The target is a bacterial lipocalin-like domain-containing protein.

Target sequence: MRKFGVLLSIFVLLTAFTCENEPLEGDFVSENPSSCEDAIAVTAQAALDFIGVNDDNYTTLCVAYRNALEAQIDACGDPDGSLQLAVNDLGNCDNNQPLGVAGTWLLTAWNVVEPLDLNNDGTENTNLLDEMDCYTNETLVLNGDNTGTAMSTSYAEFDIFIEAGTENSFDFTINCIEEIENTNVTWTQDGNIVSIDDGFSVSDWTLVGNTLSITIPEGFSVINAEDAEVTVTQDLTFIYTKQ

Starting minibinder sequence: MNYPEWLPRPYITIQIGDEVFEGQKDAFYDPDRGELIYVFEKDGQEVEVVFAVDDERRARLIEVRRSPLQ

This is the structural model for those sequences.
């Protein structure tokens, strides 16, 4: 499964189609006066659909609603200008709202301070996600009603093998195990601090732009057996990026 | 600082010869003793697998401690 944020980045191409993304095939738009009633029905449905708007569907619902309003103006007229005001309020259907906390957040970093080569490919990385093929779809969904869900889709098992009769002849591998687990959370916000309560503890996350991050002091302790060099403890920084 | 359970963490399995320790319950580092300790439960016992860590961050297995649960 590709990361959702990458797929949504292609939306730029889809927004150029605003006239083509109508869910109805244009059969409701007519050059004749009888099409006014059809245009009103389409607008009413688009307005109802817009009540369910969120960051993921805004462009689609906005374009549908704007197109329906414009078709209604063409078919029925707009003697008091109220339909044109609604069109103007929708604008060009770009999402101009500043990114808030509510939304879908994807885990994009699991950072250590000193670079590591955990997968033994000769490349050291500070982002442990680049050292493993694991944790690729970890999401945090935060809802506007201050609820949310943290979804884990996998976990990494670090296998250390020590030959009997040796003290430091280690073999070290990483296995990714697919397992879906959801954790219900609640959250509050005070400025740029988002406090997330998972029912066991509260963690304070820092919001900067489109990222939520937390640093766990001394959170990483793994034995790297290649040279018997161990990064005994390092601070861990987790970064979720808004999709 | 709490480490939220829903975040990634290393889950360690240690095999020493033919004996496997899995289902890690805890891991901690004692800086006064220079020891990295992984805690497991196996065969009704608490098992600590203890590594000495030197000034150059090299680990050496020094002990497998077993104690009764409770």
């Amino acid at each position: 499964m590709r990361k959702f944020g990458v797929l949504l980045s292609i939306f730029v191409l889809l927004t150029a189609f605003t006239c083509e993304n109508e869910p109805l095939e244009g059969d409701f738009v007519s050059e004749n006066p009888s099409s006014c009633e059809d245009a009103i029905a389409v607008t009413a449905q688009a307005a109802l659909d817009f009540i369910g708007v969120n960051d993921d569907n805004y462009t689609t619902l906005c374009v549908a609603y704007r197109n329906a309003l414009e078709a209604q103006i063409d078919a029925c007229g707009d003697p008091d200008g109220s339909l044109q005001l609604a069109v103007n309020d929708l604008g060009n259907c770009d999402n101009n709202q500043p990114l808030g906390v509510a939304g879908t957040w994807l885990l994009t970093a699991w950072n250590v301070v000193e670079p590591l080569d955990l997968n033994n490919d000769g490349t050291e990385n500070t982002n442990l996600l680049d050292e493993m093929d694991c944790y690729t779809n970890e999401t945090l969904v935060l809802n506007g009603d201050n609820t949310g869900t943290a979804m884990s889709t996998s976990y990494a098992e670090f296998d250390i093998f020590i030959e009997a009769g040796t003290e430091n002849s280690f073999d070290f591998t990483i296995n990714c195990i697919e397992e879906i687990e959801n954790t219900n959370v609640t959250w509050t916000q005070d400025g740029n601090i988002v406090s997330i309560d998972d029912g066991f503890s509260v963690s304070d996350w820092t919001l900067v732009g489109n990222t939520l991050s937390i640093t766990i002091p001394e959170g990483f302790s793994v034995i790297n057996a290649e040279d018997a060099e161990v990064t005994v403890t390092q601070d861990l920084t987790f970064i979720y990026t808004k999709q | 600082m709490n480490y939220p359970e829903w975040l990634p963490r290393p889950y360690i399995t240690i095999q020493i010869g033919d004996e496997v320790f899995e289902g890690q319950k805890d891991a901690f580092y004692d800086p006064d003793r220079g020891e990295l300790i992984y805690v497991f439960e196996k065969d009704g016992q608490e098992v600590e697998v203890v590594f000495a860590v030197d000034d150059e961050r090299r680990a050496r297995l020094i002990e497998v401690r077993r104690s009764p649960l409770q």

Each effect reported here is computed from a predicted structure, and nothing is measured.

## Variant 1: P10I

Binder P10, in the loop before the first strand, rests against target W110, F158 and V222. Replacing it with isoleucine is expected to enhance affinity, and this variant becomes the parent.

I10 keeps those partners and adds target M132, while neighboring binder Y11 gains a backbone hydrogen bond to target A156. The branched side chain probably fills this hydrophobic site better, and removing the proline ring may ease strand pairing.

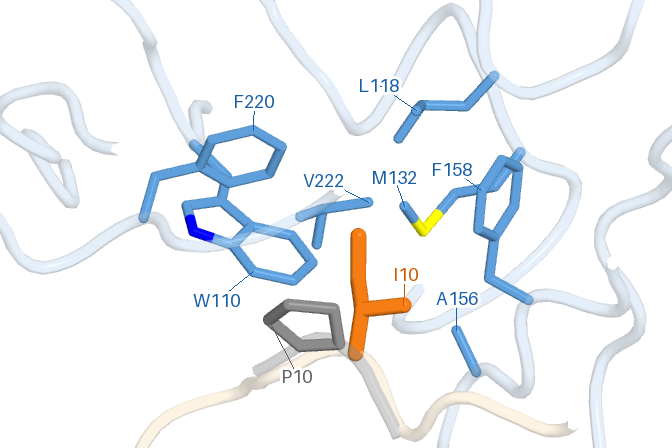
P10I near target W110, M132, F158 and V222, with the old side chain gray, the new one orange and target residues blue. In every panel, a dashed line is a polar contact in that particular model; the description keeps to bonds found in a majority of the models.

## Variant 2: M1Q and Y11R

Binder M1 only grazes target S201. Y11, on strand 1, lies against target Y155 and pairs with the backbone of A156 and F158. Predicted affinity is essentially unchanged by the two replacements.

Q1 finds no lasting partner, while R11 keeps the Y155 contact and the F158 bond. Arginine's long side chain may offer enough nonpolar surface to stand in for the ring.

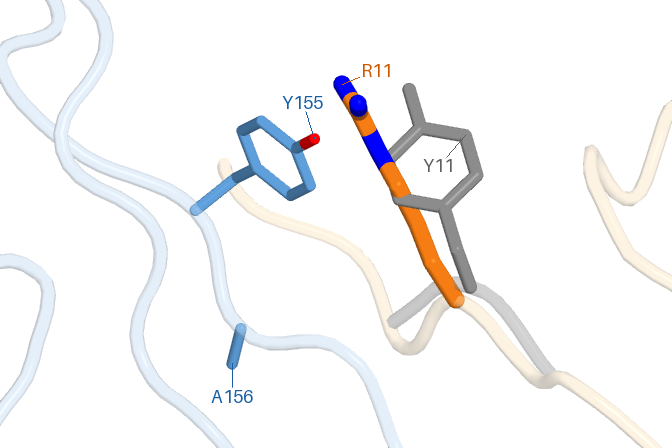
Y11R beside target Y155 and A156.

## Variant 3: T13D and R60W

On strand 1, binder T13 hydrogen-bonds to target E157; on strand 6, R60 forms a salt bridge with target E167. Together, the replacements are predicted to destabilize the complex.

D13 keeps its backbone bonds but puts a negative charge near target E157 and D159. W60 contacts target N168 and cannot form the salt bridge. Either change could be costly on this acidic surface.

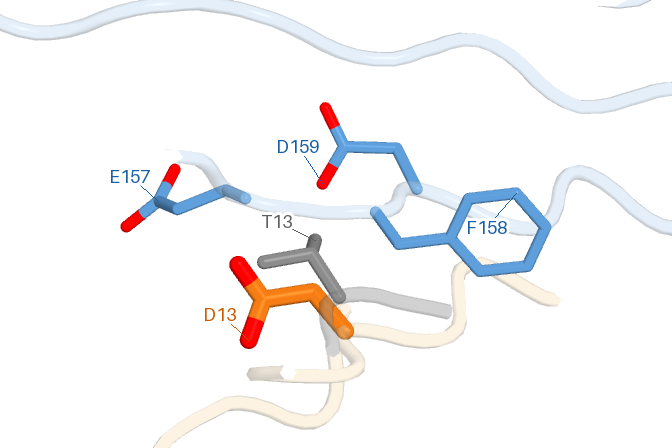
T13D with target E157, F158 and D159.

## Variant 4: I16F and A59S

Binder I16, at the end of strand 1, contacts target I162, while A59 on strand 6 brushes target E167, N168 and F170. This variant is expected to reduce affinity.

F16 adds target A164, and S59 settles against F170. However, binder R60 loses its salt bridge to E167, and L61 loses its backbone bond and packing there. Those losses may outweigh the gains, though it is unclear which replacement causes them.

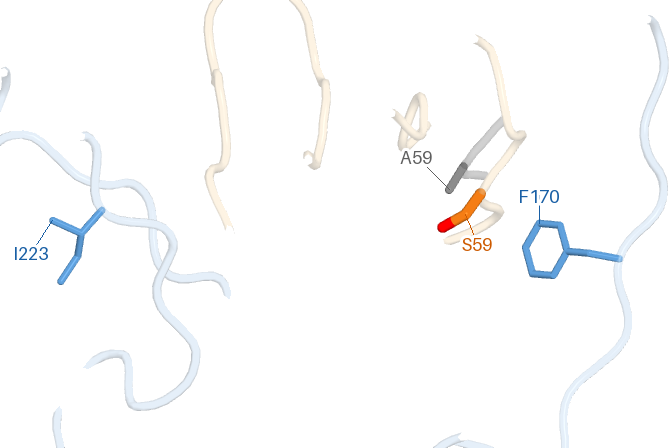
A59S near target F170 and I223.

## Variant 5: M1Q and Y3M

In the binder's N-terminal loop, M1 has only its faint contact with target S201, whereas Y3 lies against target I216, G219, L236 and F238. The complex is predicted to be about as stable as the parent's.

Q1 skims target P217, and M3 retains I216 and F238. A flexible nonpolar side chain appears adequate at position 3.

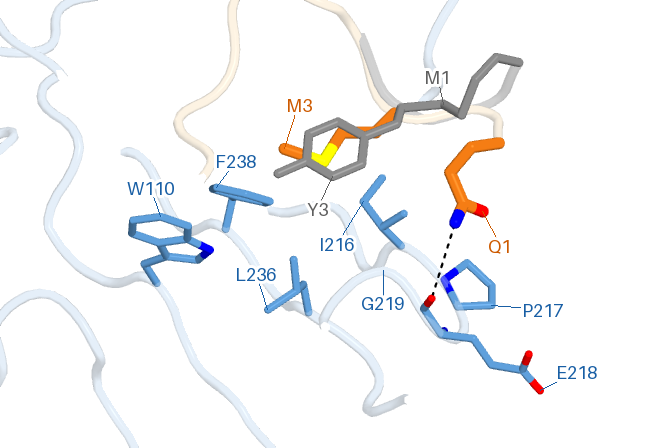
Y3M and M1Q with target I216, P217, L236 and F238.

## Variant 6: Y3W and I12K

Binder Y3 occupies the patch around target I216 and F238, and I12 on strand 1 contacts target F158 and V222. A reduction in affinity is expected for this pair.

W3 keeps I216 and L236 but loses G219 and F238, and K12 keeps only F158. Placing a charge among hydrophobic residues is a plausible cause, although the bulky tryptophan may also fit poorly.

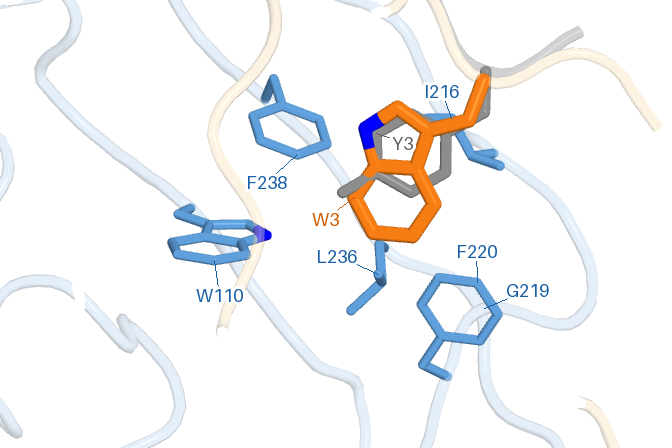
Y3W near target I216, G219, L236 and F238.

## Variant 7: P8M

Binder P8 sits in the N-terminal loop against target L107, W110, Y135 and F238. Methionine here is predicted to leave stability much as it is.

The binder shifts, and M8 contacts target W110, L236 and F238. Binder Y3 and W6 lose some packing, while P4 and E5 gain contacts, so the rearrangement may simply balance out.

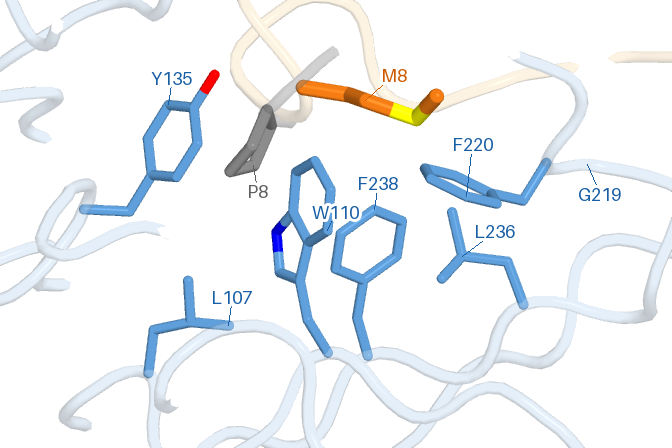
P8M among target L107, W110, Y135, L236 and F238.

## Variant 8: I10V and L61F

Binder I10 contacts target W110, M132, F158 and V222. L61, on strand 6, touches target I162 and E167 and bonds to the latter's backbone. The combination is predicted to destabilize the complex.

The shorter V10 no longer reaches M132 or V222, and F61 keeps only I162. Poorer filling at position 10, the lost hold on E167, or both could be responsible.

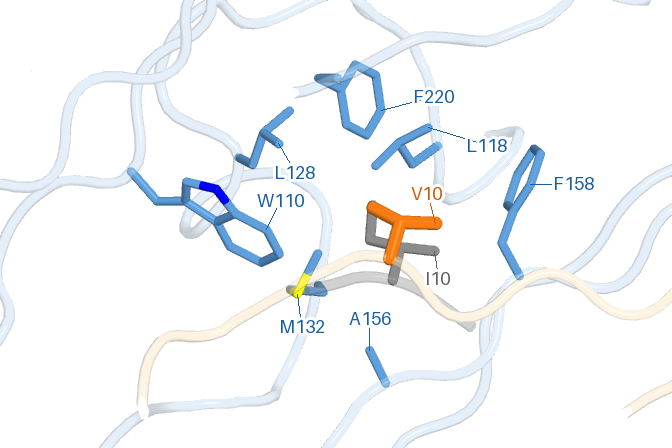
I10V with target W110, M132 and F158.

## Variant 9: Y38I and F51K

Binder Y38, on strand 4, rests on target I223 and hydrogen-bonds to its backbone. F51, on strand 5, contacts target I162 and I223. These replacements are expected to reduce affinity sharply.

Neither new residue maintains contact with the target, the binder moves, and its L61 separates from target E167. The two rings probably cover a hydrophobic patch that a shorter side chain and a charged one cannot, but their individual contributions are unresolved.

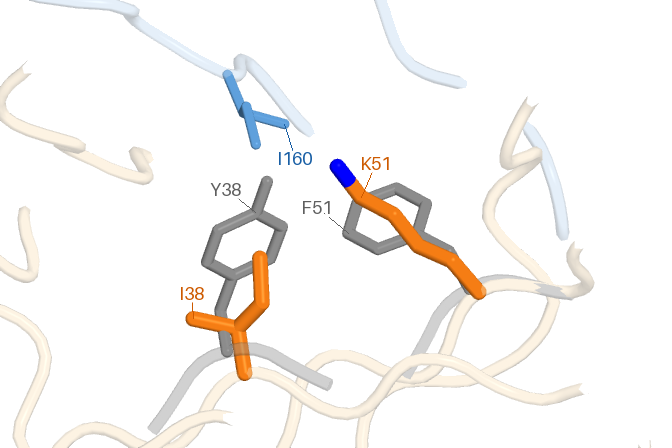
F51K and Y38I near target I160, with the old binder overlaid on the new pose.

## Variant 10: Y11R

The replacement of binder Y11, which contacts target Y155 and pairs with A156 and F158, now appears alone. No appreciable change in affinity is expected.

R11 preserves all of these interactions. Backbone pairing needs no particular side chain, which likely explains the tolerance.

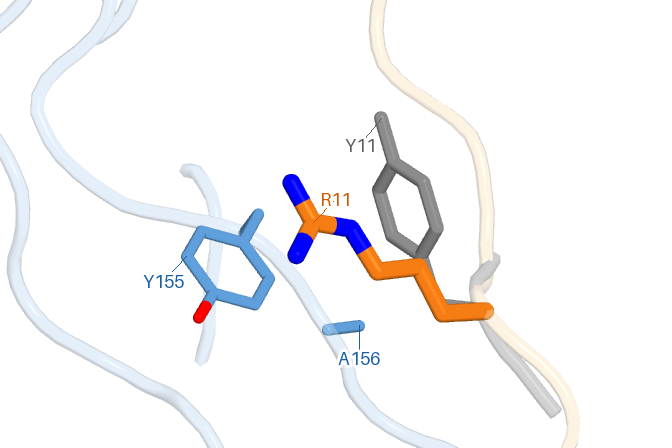
Y11R alongside target Y155 and A156.

## Variant 11: Y3L and T13V

Binder Y3 covers target I216, G219, L236 and F238, while T13 hydrogen-bonds to target E157. Predicted stability holds steady with both replaced.

L3 keeps I216 and F238. V13 gives up the side-chain hydrogen bond but touches target E157 and D159 and stays paired with the target strand. The hydroxyl thus seems dispensable, suggesting that its loss alone does not explain variant 3.

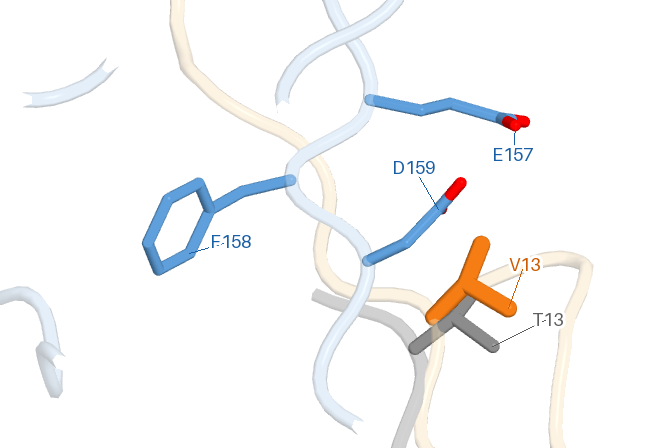
T13V against target E157, F158 and D159.

## Variant 12: Y3F and Y11I

One binder tyrosine, Y3, lies in the target's I216 patch, and the other, Y11, against target Y155. This variant is expected to match the parent's affinity.

F3 retains target I216, L236 and F238, and I11 keeps Y155 and both backbone partners. Neither tyrosine hydroxyl appears necessary.

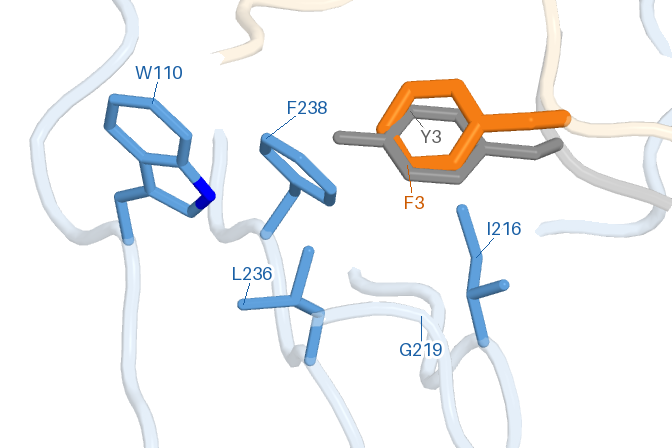
Y3F with target I216, G219, L236 and F238.

## Variant 13: L36F

Binder L36, on strand 4, leans on target I223. Phenylalanine is predicted neither to stabilize nor to destabilize the complex noticeably.

F36 keeps I223 and also reaches target S221. There seems to be room for a ring, but little to gain from it.

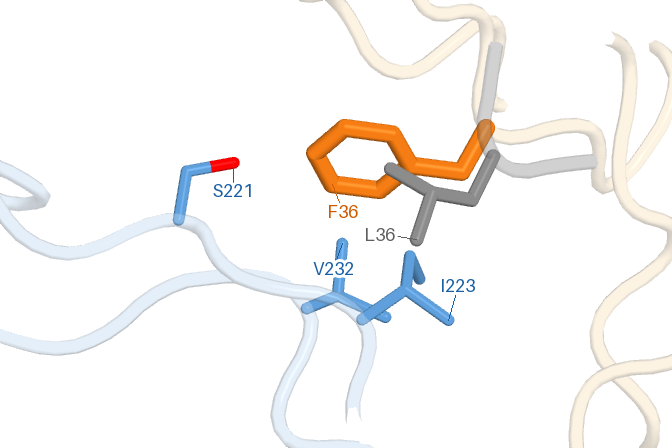
L36F near target S221, I223 and V232.

## Variant 14: W6G and Y29S

Binder W6, in the N-terminal loop, nestles among target L140, A150, T183, D198, W205 and Y240. Y29, on strand 3, contacts target V232. Removing both rings leaves expected affinity about the same.

G6 and S29 make only glancing contacts, while binder M1 gains target I214, I216 and P217. That may compensate in part, but the contacts do not really explain why losing so much packing is tolerated.

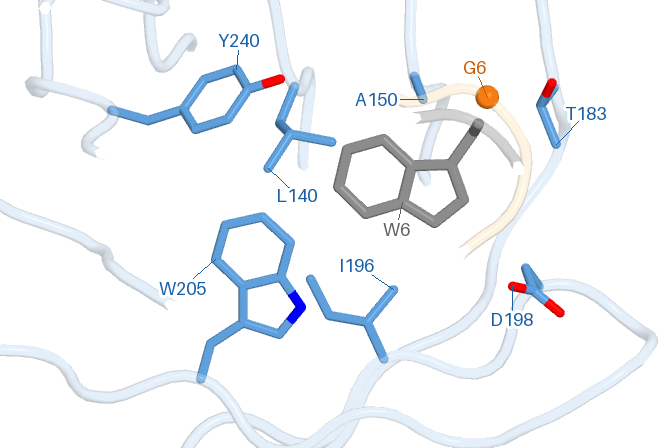
W6G amid target L140, A150, T183, D198, W205 and Y240.

## Variant 15: M1Q and I12V

Binder M1 makes slight contact with target S201, and I12 rests on target F158 and V222. The pair is predicted to stabilize the complex and is carried forward.

Q1 hydrogen-bonds to the backbone of target D204 and contacts I214. V12 keeps F158 and trades V222 for I160, while binder I10 gains target F220. The smaller valine may let the strand settle differently. M1Q brought no gain in variants 2 and 5, which points toward I12V or the combination, but I12V is never tested alone.

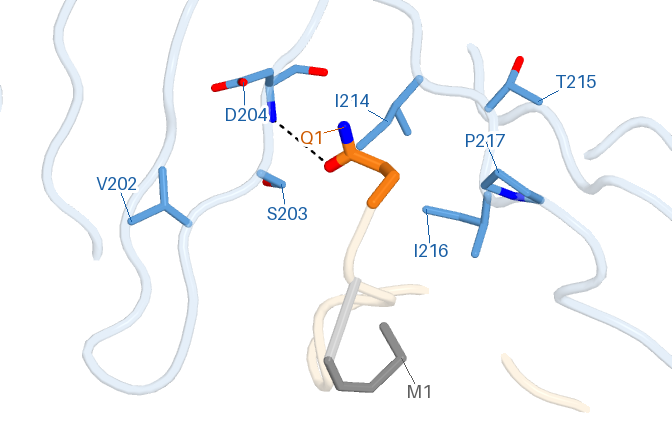
M1Q near target S203, D204 and I214, with the old binder overlaid on the new pose.

## What the predictions favor

The best design combines P10I, M1Q and I12V. Its interface is modelled with confidence, and it is expected to enhance affinity greatly over the starting design.

Final sequence: QNYPEWLPRIYVTIQIGDEVFEGQKDAFYDPDRGELIYVFEKDGQEVEVVFAVDDERRARLIEVRRSPLQ

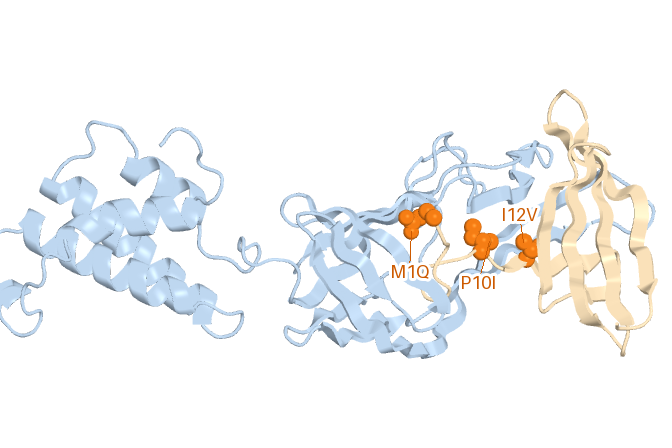
The whole final complex, with the target pale blue, the binder pale orange and side chains that differ from the start as orange spheres.

The predictions favor a binder whose first strand pairs with the target's backbone from A156 to I162, supported by well-fitted hydrophobic side chains. Isoleucine at binder position 10, against target W110, M132 and F158, is the only gain traced to a single replacement. Valine suits position 12, at least alongside Q1. Aromatic Y38 and F51 are worth keeping over target I223 and I162. So are R60 and L61, since every variant that loses their salt bridge or backbone bond to target E167 fares worse.

Other binder positions are more permissive: 3 accepts methionine, leucine or phenylalanine, 11 takes arginine or isoleucine, and 13 takes valine. Even the extensively packed W6 appears replaceable.

The main things to avoid, each inferred from paired replacements, are lysine at hydrophobic positions 12 and 51, a negative charge beside target E157 and D159, and changes around binder positions 16 and 59 to 61 that loosen the hold on target E167.